Mutating a nanobody against a YdhG-like protein

The target is a YdhG-like domain-containing protein from Cytophagia.

Target sequence: MNRFQPIGFQDLDDLFEFIPDEELQLVKVLRNLVYDCIPEVQEKLSYNVPFFRLKRNICFIWPGSVPWGGTFKGVQFGFIQGHLLSHDGYLETGKRKYVRTKIFKKPQEIEFDKMSALLFEALEIDQKT

Starting nanobody, numbered sequentially along the chain: QVQLQESGGGLVQAGGSLRLSCAASGNIFSNYPMGWYRQAPGKERELVASITLFGRTLYADSVKGRFTISRDNAKNTVYLQMNSLKPEDTAVYYCAANDPAGWGRLEKGSEYVEYWGQGTQVTVSS

Backbone model:
């Protein structure tokens, strides 16, 4: 627990109980998407949110109600090595050098084909080294 | 109330067909991969077929080409169409909903299943 995040979850169930139902629905759909694309991925809480890795961290799911100095509406999906992805502006860069993200507010906003293609590309990048 | 309810089991001759149905509560149907397991007398419960929220399927080698899993989102129902049935398919068939973390690990048994149905008997006579 750090000063930007005055909470601590022991497991996914703690996270699921903490976040509102609309964020929980998005988190569950996005978790289904990650495992559908990368069935062998390893999931671990980092910063109280799900991170997914094989050799290295690949992606994460950040519910907006889980604070990092503040909160936001929706659920953020992030690619750790997003700078290497061919996303044609679909993902947000912000001020981050490597991470690229997309915030979803409704399950219907999740474009399965685009996200799957990005997840497969991210998997390929993870496996190159 | 009942979270997963199977129907469609029964007695059938070898070479015949059955369709199993599993009606699920909307919360389970919308948030979990769904599937079918079976347990023959004296054996461990084993995966038969599974389907994700996005329609990807996984089948046990013993049923590939003979069984088809599908989902009807309007009815919150998963189906198992069983064709070319063999006496070896005789078992109690269970509808299941599993955590997505189990998707790539389903052949290692039932440890990721969070909800089970009550089971329906399928008996294939020779």

All structures and binding changes described here are computational predictions rather than experimental observations.

What does Y32R do in the binder's CDR1 loop? The tyrosine only grazes target K28 and N32. The variant ranks far lower than the starting design, and its placement on the target is uncertain. One possible reason is that arginine brings a positive charge close to that of target K28.

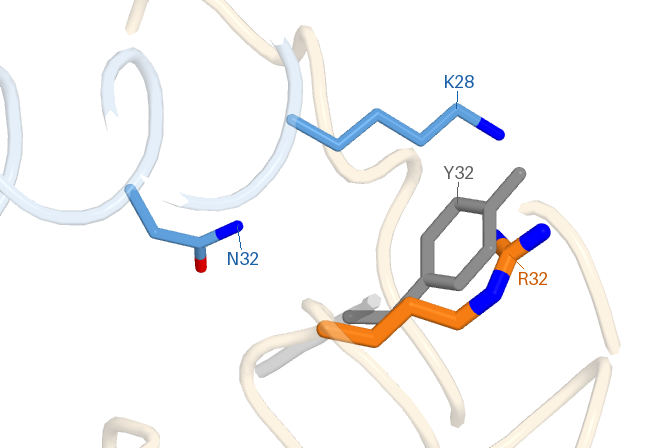
Y32R overlaid on the earlier pose near target K28 and N32, with the old side chain gray, the new one orange and target residues blue. The close-ups each come from a single predicted structure, whose polar contacts are dashed; only those that persist from model to model count as bonds in the text.

How does L53W fare in CDR2? The binder's leucine rests against target N32. The mutation is computed to be strongly unfavorable, and no reliable complex emerges. Tryptophan's rigid double ring may be too large for the space that leucine occupies.

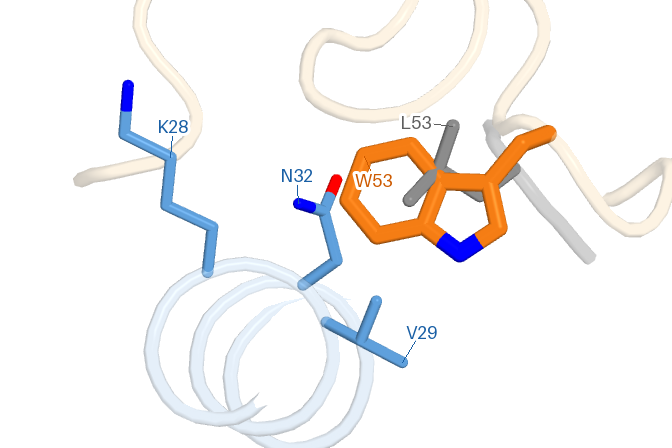
L53W overlaid on the earlier pose, with target K28, V29 and N32.

What happens with P33T? This CDR1 proline makes only marginal contact with target N32. The variant comes out far behind in the prediction, without a dependable binding arrangement. So slight a contact does not explain the loss, but proline restricts the backbone and may help hold the loop in shape.

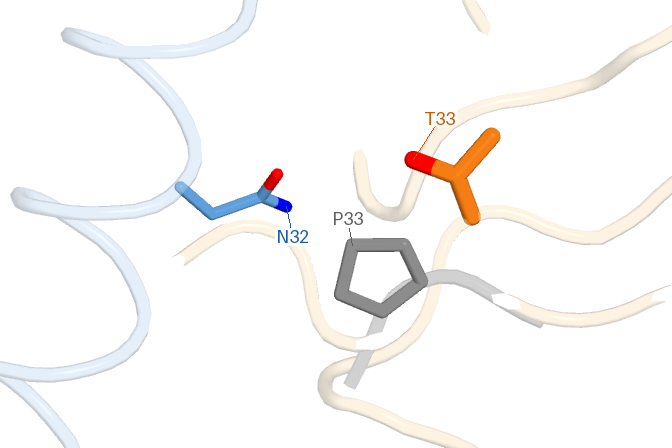
P33T beside target N32.

What is the effect of F54H? In CDR2, the phenylalanine lies against target N32, L33, D36 and F112, all in helices. The variant ranks far lower and cannot be placed with confidence. Histidine keeps a ring but is more polar, which probably suits the hydrophobic L33 and F112 of the target poorly.

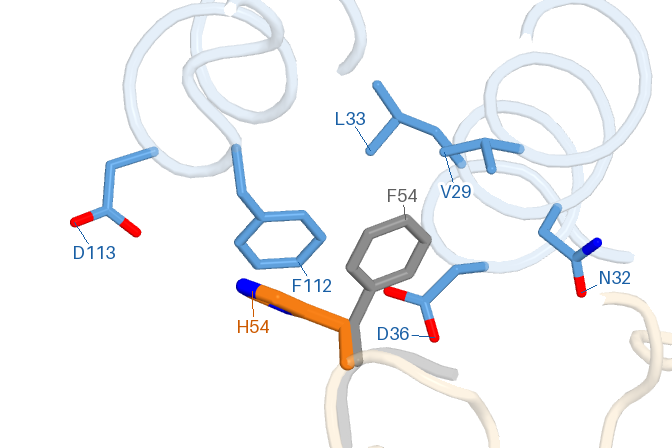
F54H overlaid on the earlier pose, with target N32, L33, D36 and F112 among the residues drawn.

How does CDR3 respond to A101F? The binder's alanine sits against target Y35. The mutation is computed to be highly unfavorable, leaving the binding geometry unresolved. A site that accommodates a methyl group may have no room for an added phenyl ring.

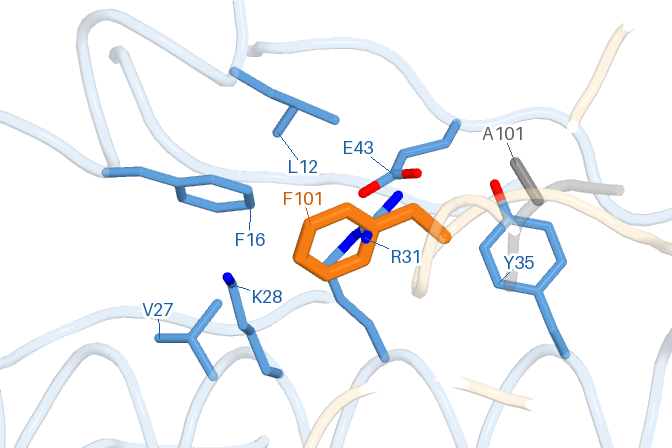
A101F overlaid on the earlier pose, with target residues including K28, R31 and Y35.

What follows from N31T? This CDR1 asparagine leans on target K28 and has a backbone hydrogen bond with target N32. The variant ranks higher and replaces the starting design as the current lead. Threonine keeps both interactions, and binder P33 now settles against target N32. The branched side chain may steady the loop in a closer fit.

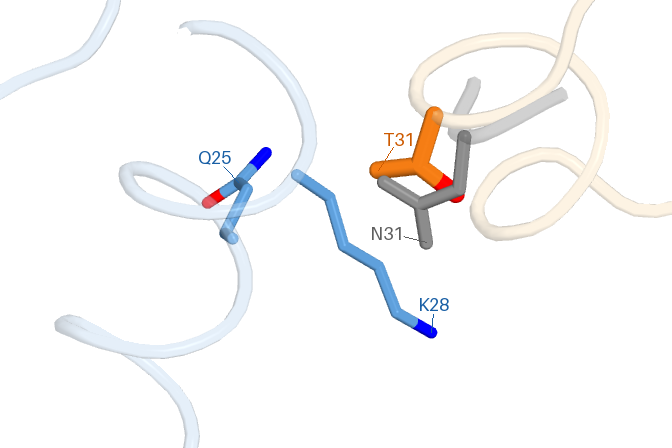
N31T with target Q25 and K28.

What do Y32H and T52I do together? In the current lead, binder Y32 hydrogen-bonds to target K28, and T52 in CDR2 to target D36. The pair comes out far behind in the prediction, with no trustworthy placement. Isoleucine lacks the hydroxyl that bonds to target D36, a plausible cost, though the effects of the two mutations cannot be separated.

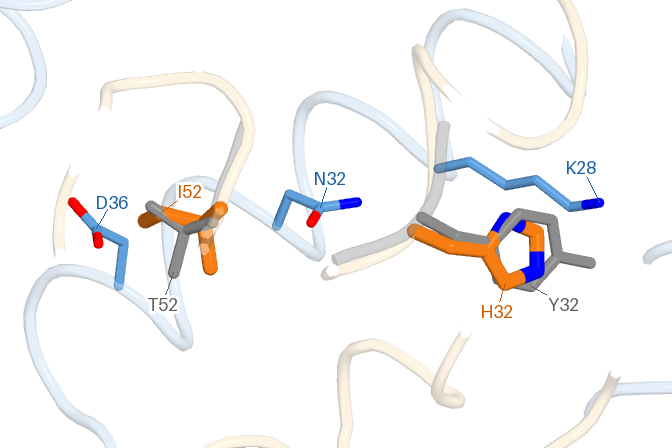
Y32H and T52I overlaid on the earlier pose, with target K28, N32 and D36.

Where does L53F land? The binder's leucine still contacts target N32. The variant ranks far lower than the current lead, and how it would sit on the target is unclear. As with tryptophan, a flat aromatic ring seems a poor replacement for leucine's branched shape.

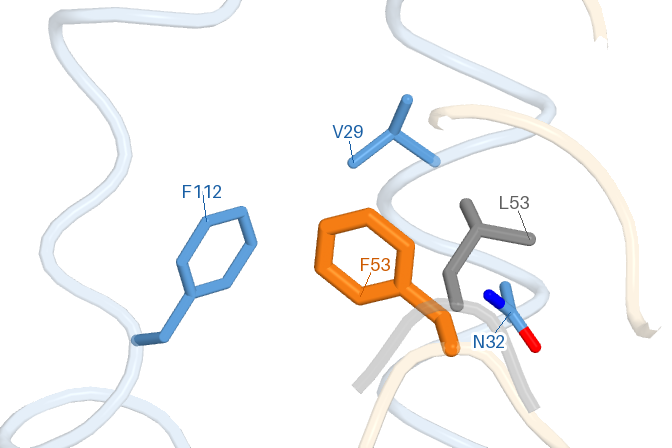
L53F with target V29, N32 and F112.

What about Y32N? The binder's tyrosine forms a hydrogen bond with target K28. The mutation is computed to be favorable and joins N31T in the current lead. The new asparagine gives up that bond and only brushes target N32, so the contacts do not explain the gain. A small, neutral side chain may simply fit here more easily than tyrosine or arginine.

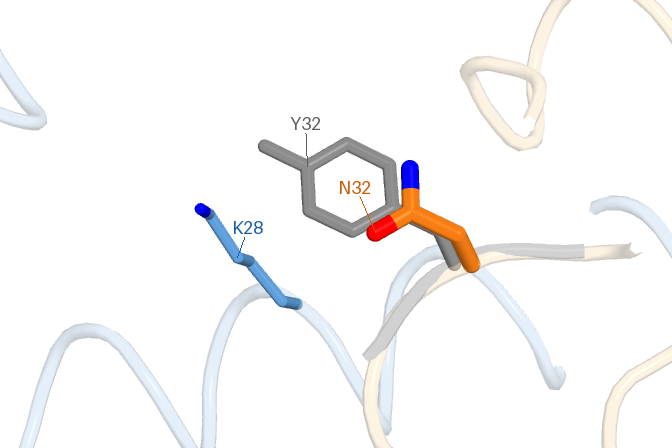
Y32N beside target K28.

How does L53M compare? Binder L53 now lies against both V29 and N32 of the target. The variant comes out far behind in the prediction. Methionine touches the same residues, so the contacts offer no clear cause. It is hydrophobic like leucine, but unbranched and more flexible, and may fill the space less snugly.

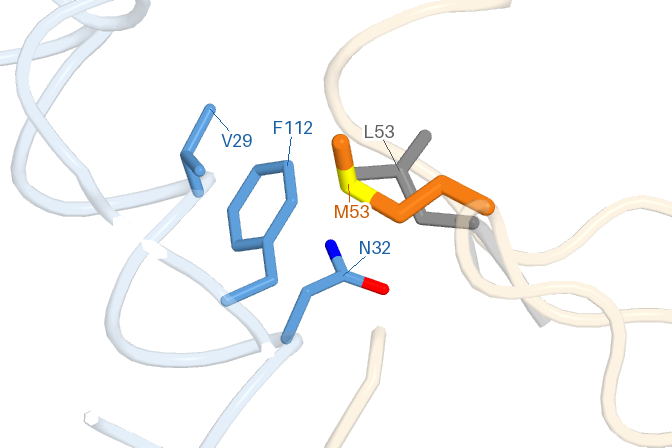
L53M with target V29, N32 and F112.

What happens when L53N is paired with P100A? Binder L53 touches target V29 and N32, while P100 in CDR3 nestles against target R31, N32 and Y35. The combination is computed to be strongly unfavorable. Yet binder N53 hydrogen-bonds to target N32, A100 keeps the proline's partners, and binder E114 gains a salt bridge to target K28. New polar contacts may not repay the loss of leucine's hydrophobic surface or proline's rigidity, and either mutation could be responsible.

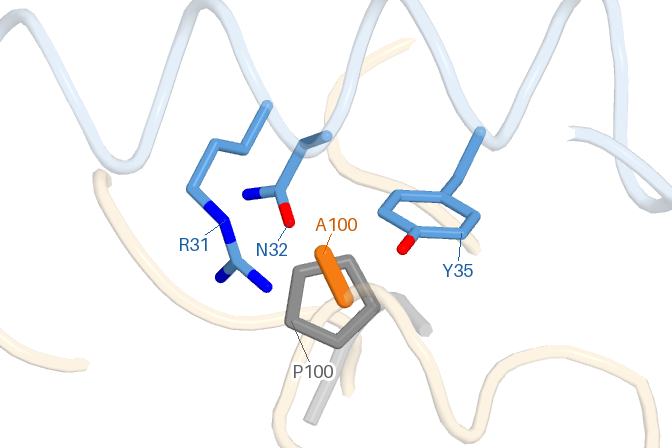
P100A with target R31, N32 and Y35.

And L53Q with P100I? Again the binder's leucine meets target V29 and N32, and its proline meets target R31, N32 and Y35. This variant ranks far lower, with no reliable complex to inspect. It too makes position 53 polar and removes the proline ring, so it may pay similar costs.

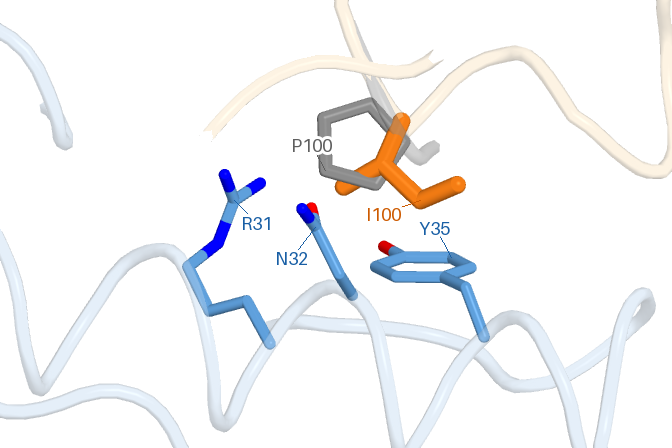
P100I with target R31, N32 and Y35.

How do T31Y and P33N fare in CDR1? Binder T31 contacts target K28 and has a backbone hydrogen bond with target N32, against which binder P33 also rests. The variant comes out behind in the prediction. The tyrosine keeps threonine's interactions and also reaches target Q25, but the asparagine hardly meets target N32. Losing the proline may outweigh the added contact, which would agree with P33T, although this pair does not isolate the cause.

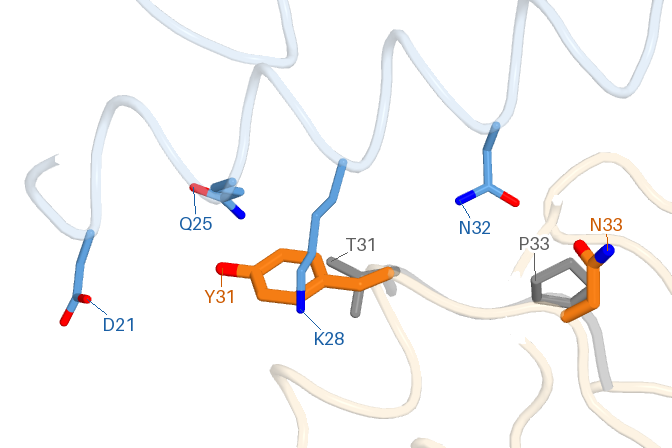
T31Y and P33N with target D21, Q25, K28 and N32.

What comes of combining T31Q and R56Q? Binder T31 engages target K28 and N32 as before, and R56 in CDR2 hydrogen-bonds to the backbone of target D36. The pair is computed to be highly unfavorable, and the binder's position is left in doubt. Removing a positive charge near the target's acidic D36 could hurt, as could a longer, more flexible side chain at binder position 31.

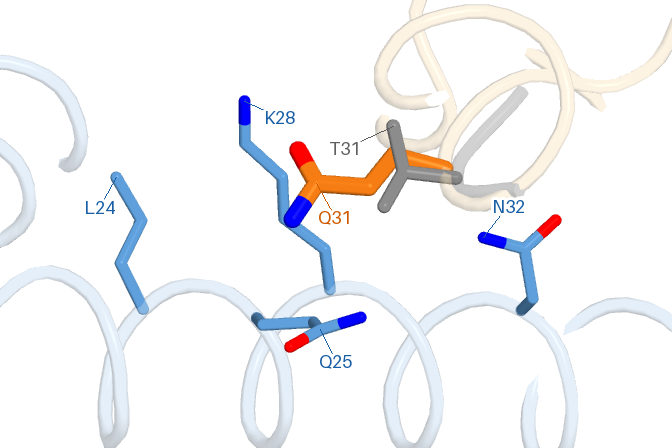
T31Q overlaid on the earlier pose, with target L24, Q25, K28 and N32.

What do S30L and F54L do together? S30 in CDR1 only skims target Q25 and V29, while binder F54 lies against target N32, L33, D36 and F112. The variant ranks far higher and becomes the current lead, retaining N31T and Y32N. Binder L30 presses against target V29 and F112 and makes a backbone hydrogen bond with target N32. Binder L54 keeps contact with target L33 and D36 and adds a backbone hydrogen bond with the latter.

Other contacts shift too. Binder T31 reaches target V29 but loses its backbone bond with target N32. Binder L53 leaves target N32 for L33 and gains a backbone bond with target D36, while binder P100 parts from target R31. Fuller coverage of the target's hydrophobic V29, L33 and F112 is a likely reason for the gain, but neither mutation can be credited alone.

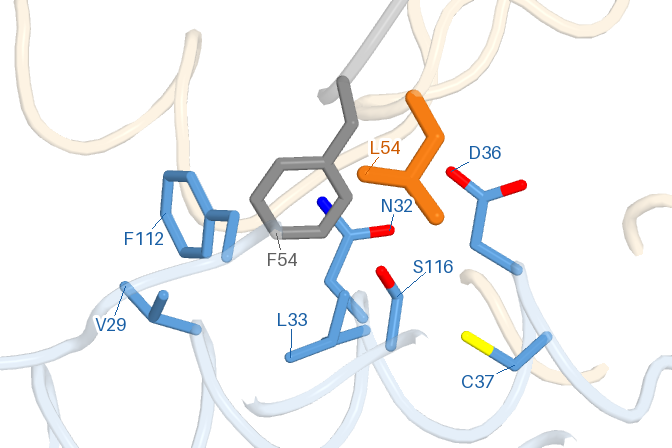
F54L with target V29, N32, L33, D36, C37, F112 and S116.

What does R56F change? In the current lead, the binder's arginine forms a salt bridge with target D36. The variant ranks lower. Phenylalanine rests against that aspartate, and binder W103 gains contact with target P39, but these contacts probably do not make up for the lost pairing of charges.

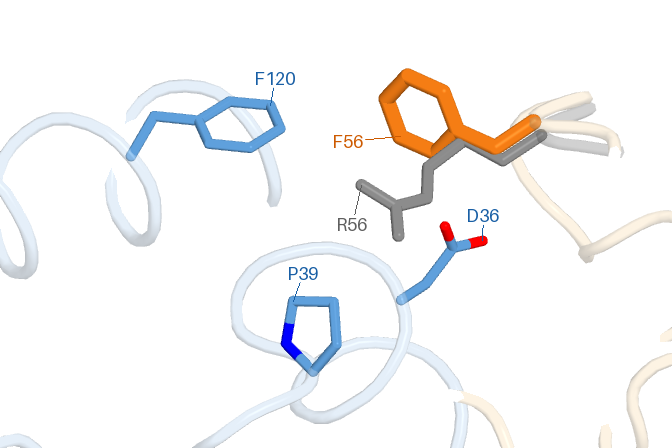
R56F with target D36, P39 and F120.

The best design overall carries S30L, N31T, Y32N and F54L, and comes out far ahead of the start in the prediction, with a confidently modelled interface.

Final sequence: QVQLQESGGGLVQAGGSLRLSCAASGNIFLTNPMGWYRQAPGKERELVASITLLGRTLYADSVKGRFTISRDNAKNTVYLQMNSLKPEDTAVYYCAANDPAGWGRLEKGSEYVEYWGQGTQVTVSS

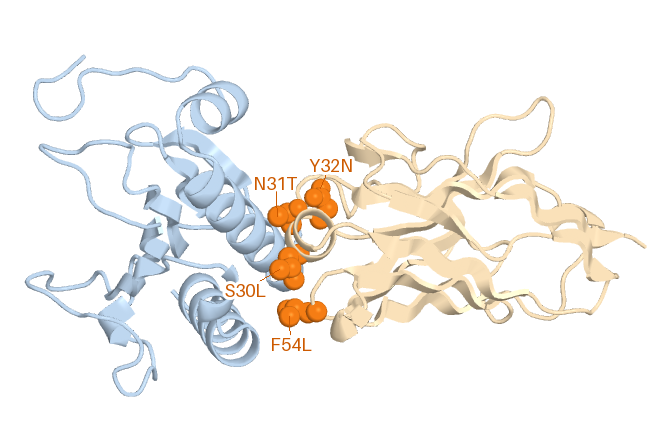
The final complex, with the target pale blue, the binder pale orange and side chains that differ from the start as orange spheres.

Against this target, the predictions favor a binder that covers the hydrophobic helical patch of V29, L33 and F112 with leucines at binder positions 30, 53 and 54. They also favor polar partners for target D36: a hydrogen bond from binder T52, a salt bridge from R56 and backbone bonds from L53 and L54. In CDR1 they prefer threonine at 31, against target K28 and V29, followed by a small, neutral asparagine at 32 and proline at 33. In CDR3, compact P100 and A101 lie against target Y35, with the proline also meeting target N32.

The predictions argue against aromatic rings at binder positions 53, 56 and 101, methionine at 53, histidine at 54, arginine at 32 and the loss of P33. Polar residues at 53 and replacements for T52 or P100 also look unfavorable, though that evidence comes only from paired mutations. Added contacts alone do not ensure better predicted binding, which appears to depend on matching each side chain's shape and charge to its site.